Mutating a nanobody against a bacterial kinase

The target is a bacterial kinase, or possibly one domain of it, with this sequence: MAVLHLMVGLPGSGKTTRAKALAAETGALRLTPDEWQNRLFSDDMHHPDHDRRHSEIEALMWEIATAFLGAGGDVILDFGFWTRAERASFARRAEAMGAQCRIHYEDIALDELERRVSARNATAAGGHFVIPLDNLRQWAKVFQPPDAEELSGRFTA

The starting nanobody is: EVQLVESGGGLVQAGGSLRLSCAASGFAFRYANMGWYRQAPGKQRVVVASILKGGYTAYPDSVKGRFTISRDNAKNTVYLQMNSLKPEDTAVYYCAKATVTDYNIIIHWGQGTQVTVSS

Here is the predicted structure of the unmutated complex.
């Protein structure tokens, strides 16, 4: 049974590093939208078309994911998945295809995330984005951590 | 420039209904996830409804069954239908749009509209 892996986490949580490690361990196809966004359009989240571009990349990635899952391969979606609504939407898609859906989330306290982000910002040498701590605190207010049902390894439709 | 303009707030008796509207501009609305948040005096701003670009909706238990979020992509407008209102629903209600990447997020808020529910 093919597995759809959803990577969940705030900036600074190590989400993409874990996604890369999971891909190496399982052979799963890892799809990280910001890698494609940066290659195709540079890193310009303020562009008036940003939401359209990001959404179209995710839609294309889902078409690829569907083909790979249908062939029996595992897929990792490194999409952020900050709300339960987003995670539930993809769990339903996996179920419709007969695939399992697994959430990957590390529960890191906000003050530890702030420490990690501060250290990363302090050592940035060109090419890394600085994550303002006030933005991280705003993101924590909108982030909906996965609940026990989600973390049990299966969603019910 | 992202602009969000809420309307439809006001004073209503307990048990009553209100419909909030949020007119959006400055971004490709049909591709954005949208939400309604509220903030009571002295409390944190908390989500009360979310709607994804594909139409999927979610609500916390405190309002589930009473509040309904909807969107009209042709009018670039998101709505919040609030039924069976309680005094505890008294708050400033904000429309929200998030622009996200793996590395950063910007939350765009409207100016808010006051909802007051009297007993």
């Amino acid at each position: 049974m093919a597995v759809l892996h959803l990577m969940v986490g705030l900036p600074g949580s190590g989400k993409t590093t874990r996604a890369k490690a999971l891909a190496a361990e399982t052979g799963a196809l890892r799809l990280t939208p910001d890698e494609w966004q940066n290659r195709l359009f540079s890193d310009d989240m303020h562009h008036p078309d940003h939401d359209r571009r990001h959404s179209e990349i995710e839609a294309l990635m889902w078409e690829i994911a569907t083909a790979f899952l249908g062939a029996g391969g595992d897929v990792i979606l490194d999409f952020g998945f900050w709300t339960r609504a987003e995670r539930a939407s993809f769990a339903r898609r996996a179920e419709a295809m007969g695939a399992q859906c697994r959430i990957h989330y590390e529960d890191i306290a906000l003050d530890e995330l702030e420490r990690r982000v501060s250290a990363r910002n302090a050592t940035a040498a060109g090419g890394h984005f600085v994550i303002p701590l006030d933005n991280l605190r705003q993101w924590a207010k909108v982030f909906q951590p996965p609940d026990a049902e989600e973390l049990s390894g299966r969603f019910t439709a | 420039e992202v602009q969000l303009v809420e309307s439809g707030g006001g004073l209503v008796q307990a048990g009553g209904s209100l419909r909030l509207s949020c007119a959006a501009s400055g971004f490709a609305f049909r591709y954005a996830n949208m939400g309604w948040y509220r903030q009571a005096p002295g409390k944190q701003r908390v989500v009360v409804a979310s709607i994804l670009k594909g139409g999927y909706t979610a609500y916390p238990d405190s309002v589930k069954g009473r509040f309904t979020i909807s969107r009209d992509n042709a009018k670039n407008t998101v709505y919040l239908q609030m039924n069976s209102l309680k005094p505890e629903d008294t708050a400033v209600y904000y429309c929200a749009k998030a622009t996200v990447t793996d590395y950063n997020i910007i939350i765009h808020w409207g100016q808010g509209t006051q909802v007051t529910v009297s007993s």

The site on the kinase mixes hydrophobic residues (Met45, Trp82, Phe129, Trp139) with charged ones (Asp34, Asp51, Arg52, Glu58). Numbering is sequential along each chain and follows no antibody scheme. All structures and outcomes here are computed, and none has been checked by experiment. Each step mutates the incumbent, the best design so far, and is compared with it.

1. Q: What comes of Lys53→Arg with Asp102→Ser? In CDR2, Lys53 touches target Ser55 and forms a salt bridge with Glu58. In CDR3, Asp102 hydrogen-bonds through its backbone to target Asp34, close to the like charges of Asp34 and Asp78.
A: The pair is predicted to bind worse and is dropped. No reliable pose emerges, so contacts cannot explain why.

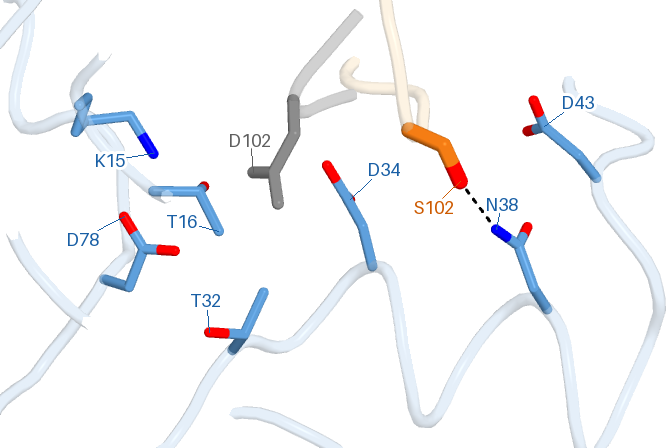
Asp102→Ser near target Lys15, Thr16, Asp34 and Asp78, with the old side chain gray, the new one orange and target residues blue. The close-ups each come from a single predicted structure, whose polar contacts are dashed; the discussion ignores those that don't recur across predictions.

2. Q: What about Asn104→Phe? This CDR3 asparagine lies against target Met45 and Trp139 and hydrogen-bonds to Asn135.
A: The score is about level, and the starting design stays. In a shifted pose, the ring meets target Met45 and Ile131, perhaps offsetting the lost hydrogen bond with hydrophobic contact.

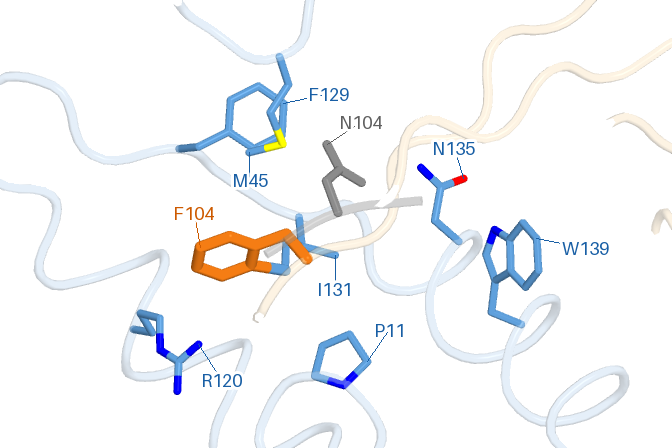
Asn104→Phe near target Met45, Ile131, Asn135 and Trp139.

3. Q: How does Lys53→Arg fare alone, replacing the lysine that contacts target Ser55 and Glu58?
A: It is predicted to bind far better and becomes the incumbent. Arginine keeps the salt bridge while the pose shifts, bringing binder Phe27, Asn33 and Tyr37 against target Pro48, Trp139 and Gln138, respectively. The gain may come from this repositioning. The result also points to Asp102→Ser as the liability in step 1.

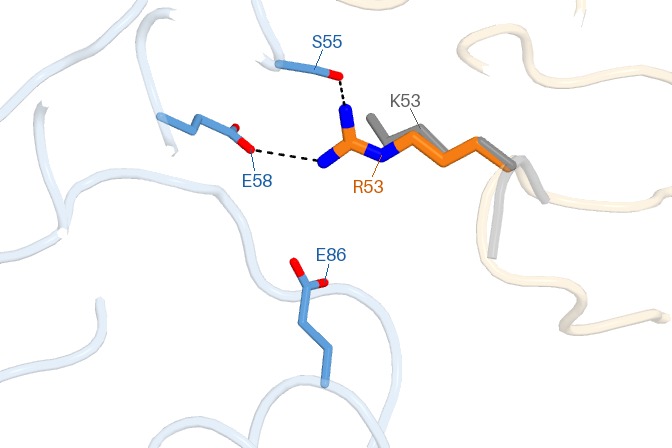
Lys53→Arg near target Ser55, Glu58 and Glu86, with the old binder overlaid on the new pose.

4. Q: What follows from Asn104→Gly with Ile106→Glu in CDR3? Asn104 now touches target Met45 and hydrogen-bonds to the Val130 backbone, while Ile106 rests on target Met45 and His46.
A: This design is far inferior by the score and is discarded. Glutamate keeps both of the isoleucine's neighbours, but glycine loses the hydrogen bond and only grazes target Met45 and Ile131. Either mutation could be responsible.

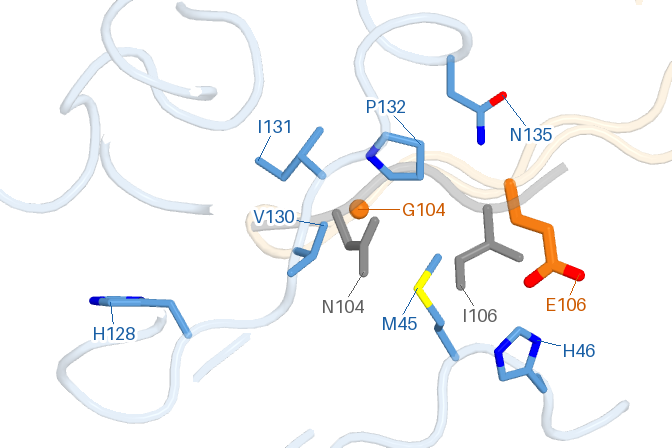
Asn104→Gly and Ile106→Glu near target Met45, His46, Val130 and Ile131.

5. Q: And Asn104→Gly by itself, replacing the same partner of target Met45 and Val130?
A: It is predicted to bind far worse, so the incumbent stands. There is no dependable pose to inspect, but glycine may cost packing and loosen the loop. It could account for step 4 alone, leaving the effect of Ile106→Glu unknown.

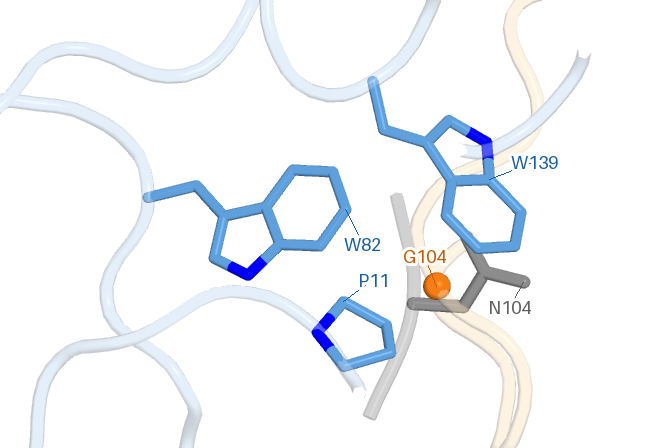
Asn104→Gly with target Pro11, Trp82 and Trp139, the old binder overlaid on the new pose.

6. Q: What do Ala28→Thr and Thr101→Ser do together? Ala28 in CDR1 touches target Arg52, and Thr101 in CDR3 touches target Met45.
A: The result is superior by the score, and both are kept. Thr28 retains the alanine's contact and adds hydrogen bonds to target Asp49 and, backbone to backbone, Pro48. Ser101 still meets target Met45. The new bonds plausibly help, though neither mutation is tested alone.

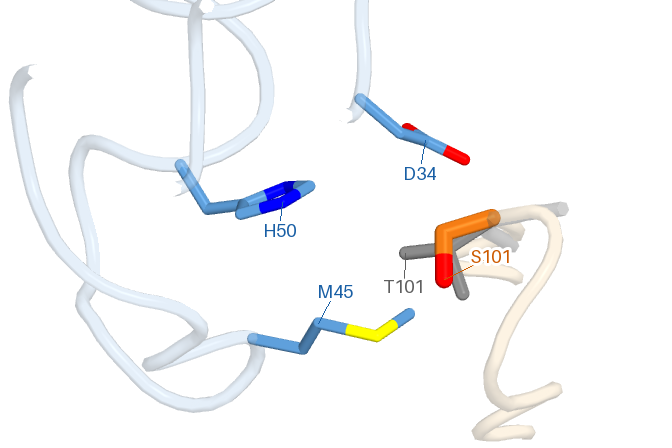
Thr101→Ser near target Asp34, Met45 and His50.

7. Q: How does Asn104→Gly fare in this incumbent, where the asparagine simply rests against target Met45?
A: Predicted binding is worse, and asparagine stays. Glycine only skims target Met45 and Phe129 through Ile131. With no hydrogen bond to lose here, the cost likely lies in packing or loop shape.

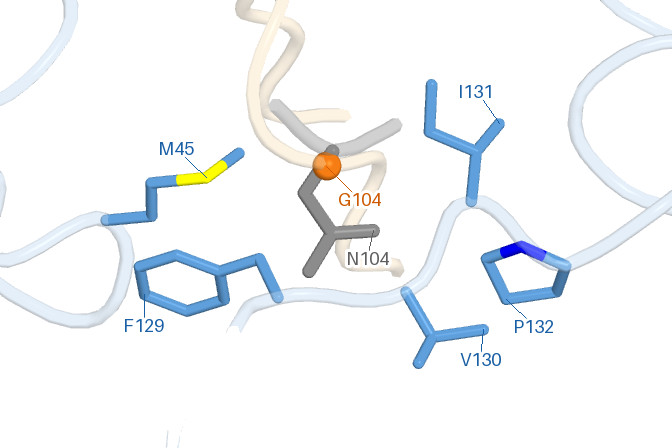
Asn104→Gly near target Met45, Phe129, Val130 and Ile131.

8. Q: What if that neighbour of target Met45 undergoes Asn104→Phe instead?
A: By the score it is far inferior, and it is set aside. The pose shifts, placing the ring on target Trp82 and Trp139, and the binder's framework loses contacts with target Gln138 and Lys141. Bulk that was tolerated in step 2 seems to fit this design poorly.

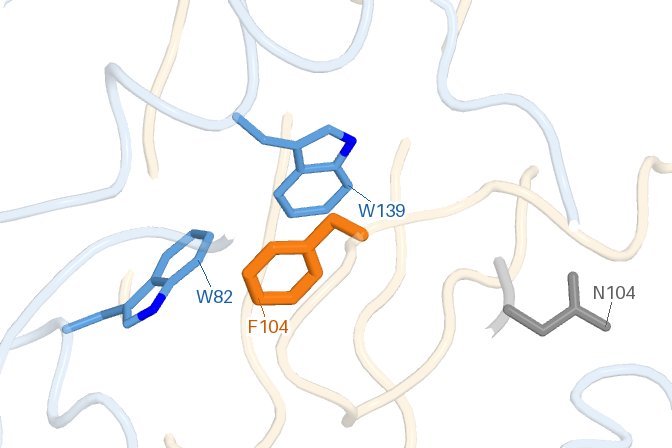
Asn104→Phe near target Trp82 and Trp139, with the old binder overlaid on the new pose.

9. Q: What happens with Thr28→Pro and Arg53→Lys? Thr28 hydrogen-bonds to target Pro48 and Asp49 and touches Arg52, while Arg53 pairs with target Glu58.
A: Predicted binding is essentially unchanged, and the incumbent remains. Proline makes only faint contact, while lysine keeps the salt bridge and touches target Ser55. Unless the mutations offset each other, the threonine's hydrogen bonds matter less than step 6 suggests.

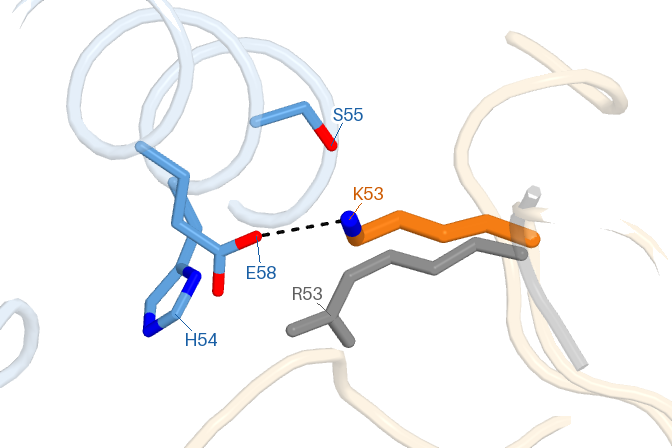
Arg53→Lys near target His54, Ser55 and Glu58.

10. Q: What does Val100→Tyr do? This CDR3 valine sits among target Pro11, Trp82 and Trp139.
A: The mutant is predicted to bind far worse and is rejected. In a shifted pose, tyrosine keeps only Trp82 of those three and gains a backbone hydrogen bond to target His50. The hydrophobic niche is probably too tight for the ring.

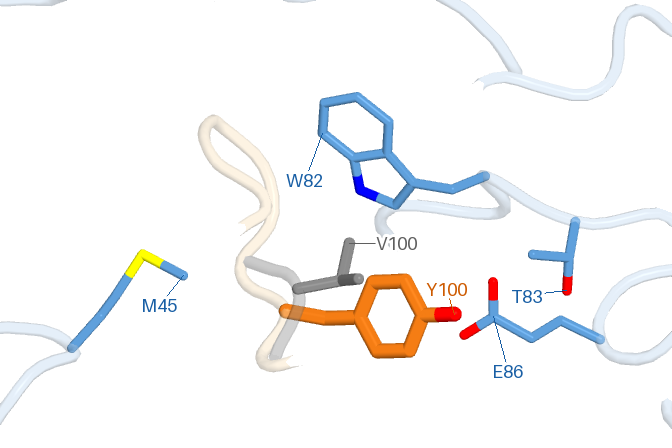
Val100→Tyr near target Met45, Trp82, Thr83 and Glu86, with the old binder overlaid on the new pose.

11. Q: What about Ala32→His, at a CDR1 position that just brushes target Asp51?
A: It proves far inferior by the score, so alanine stays. No trustworthy pose is available, and crowding by the larger side chain is only a guess.

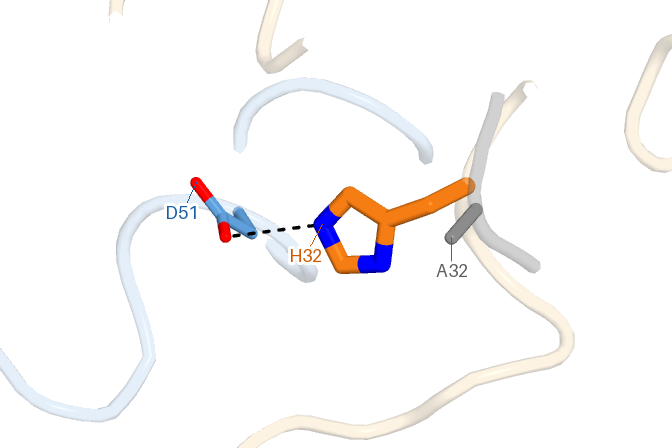
Ala32→His near target Asp51, with the old binder overlaid on the new pose.

12. Q: How do Phe27→Trp and Ala32→Gly fare? These CDR1 residues lightly touch target Pro48 and Asp51, respectively.
A: Together they are predicted to bind far worse, and neither is kept. Both positions remain marginal contacts, while binder Ile105 and Ile106 lose packing against target Asn135 and His46, respectively. A change in CDR1 shape may disturb CDR3, but the blame cannot be divided.

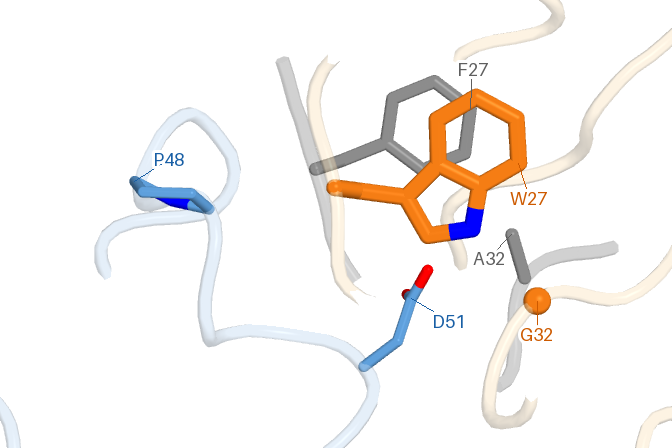
Phe27→Trp and Ala32→Gly near target Pro48 and Asp51.

13. Q: What comes of Ala98→Val, where the CDR3 alanine lies against target Trp139?
A: This design is predicted to bind better and takes over as incumbent. Valine keeps the contact, and binder Ser50 now reaches the same tryptophan, although some contacts elsewhere are lost. A slightly larger hydrophobic group probably fills the space beside the ring more fully.

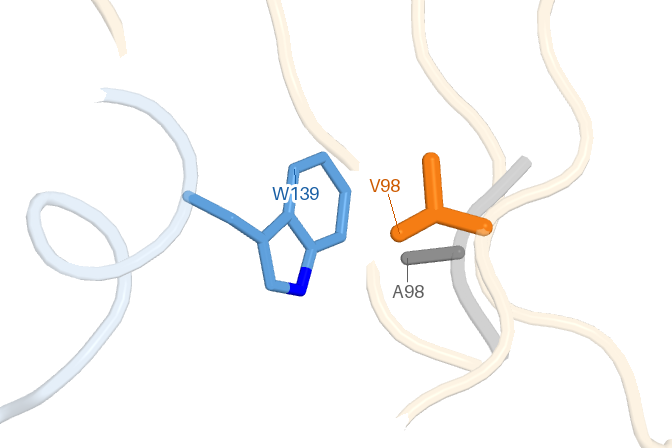
Ala98→Val beside target Trp139.

14. Q: What follows from Thr28→Arg with Arg53→Lys? Thr28 now touches target Arg52, while Arg53 hydrogen-bonds to target Ser55 and pairs with Glu58.
A: The score hardly moves, and the incumbent holds. Arg28 lies against target Arg52 despite their like charges, and Lys53 bonds to target Ser55 without the salt bridge. Solvent may soften charge effects at these positions.

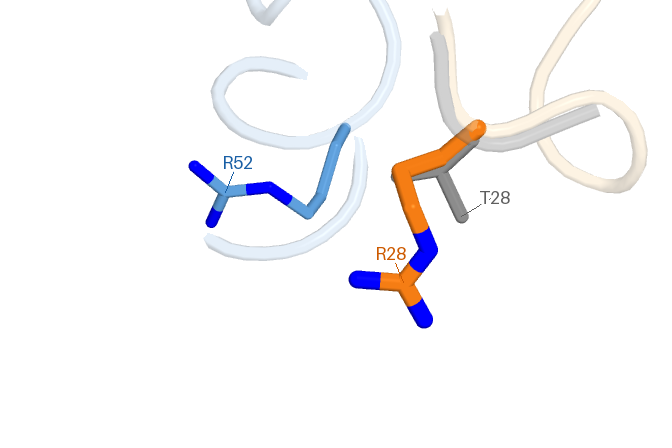
Thr28→Arg beside target Arg52.

15. Q: What does Arg53→Leu do, replacing the arginine bonded to target Ser55 and Glu58?
A: It is predicted to bind about equally well and is not adopted. Leucine only grazes target Ser55, while contacts elsewhere rearrange. The salt bridge appears dispensable in this design.

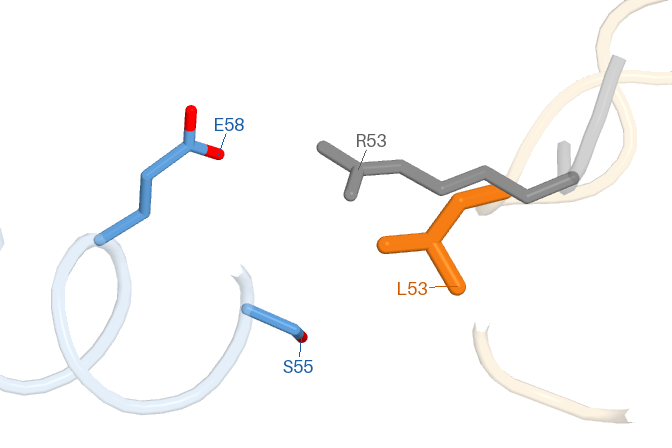
Arg53→Leu near target Ser55 and Glu58.

The best design carries Ala28→Thr, Lys53→Arg, Ala98→Val and Thr101→Ser. It has a confidently modelled interface and is predicted to bind far better than the start. Its sequence is: EVQLVESGGGLVQAGGSLRLSCAASGFTFRYANMGWYRQAPGKQRVVVASILRGGYTAYPDSVKGRFTISRDNAKNTVYLQMNSLKPEDTAVYYCAKVTVSDYNIIIHWGQGTQVTVSS

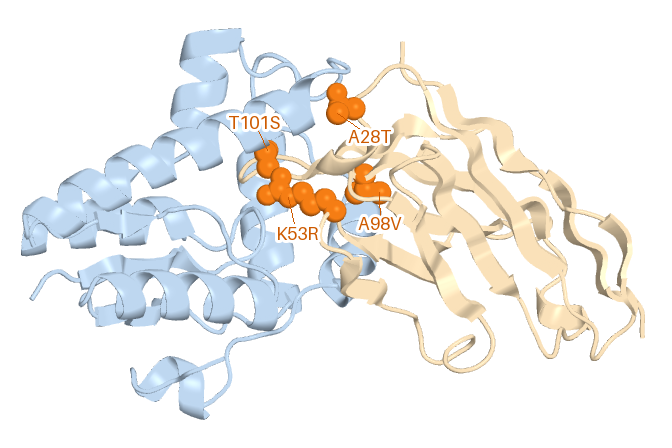
The final complex, with the target pale blue, the binder pale orange and the mutated side chains as orange spheres.

What does this target want from a binder? The predictions favor an interface carried by CDR3, with modestly sized hydrophobic side chains: Val98 against target Trp139, and Val100 against target Pro11 and Trp82. They favor keeping Asn104, which in the final model touches target Met45 and hydrogen-bonds to the backbone of His128 and Val130. Asp102 also seems worth keeping despite its acidic neighbours, perhaps because it can pair with target Lys15 and bond to Gly12 and Thr16, as it does in that model.

Outside CDR3, arginine at binder position 53 brings a large predicted gain at first, yet later designs tolerate leucine there, or lysine alongside a mutation at position 28. The predictions argue against glycine or phenylalanine at binder position 104, tyrosine at 100, histidine at 32, and tryptophan at 27 combined with glycine at 32.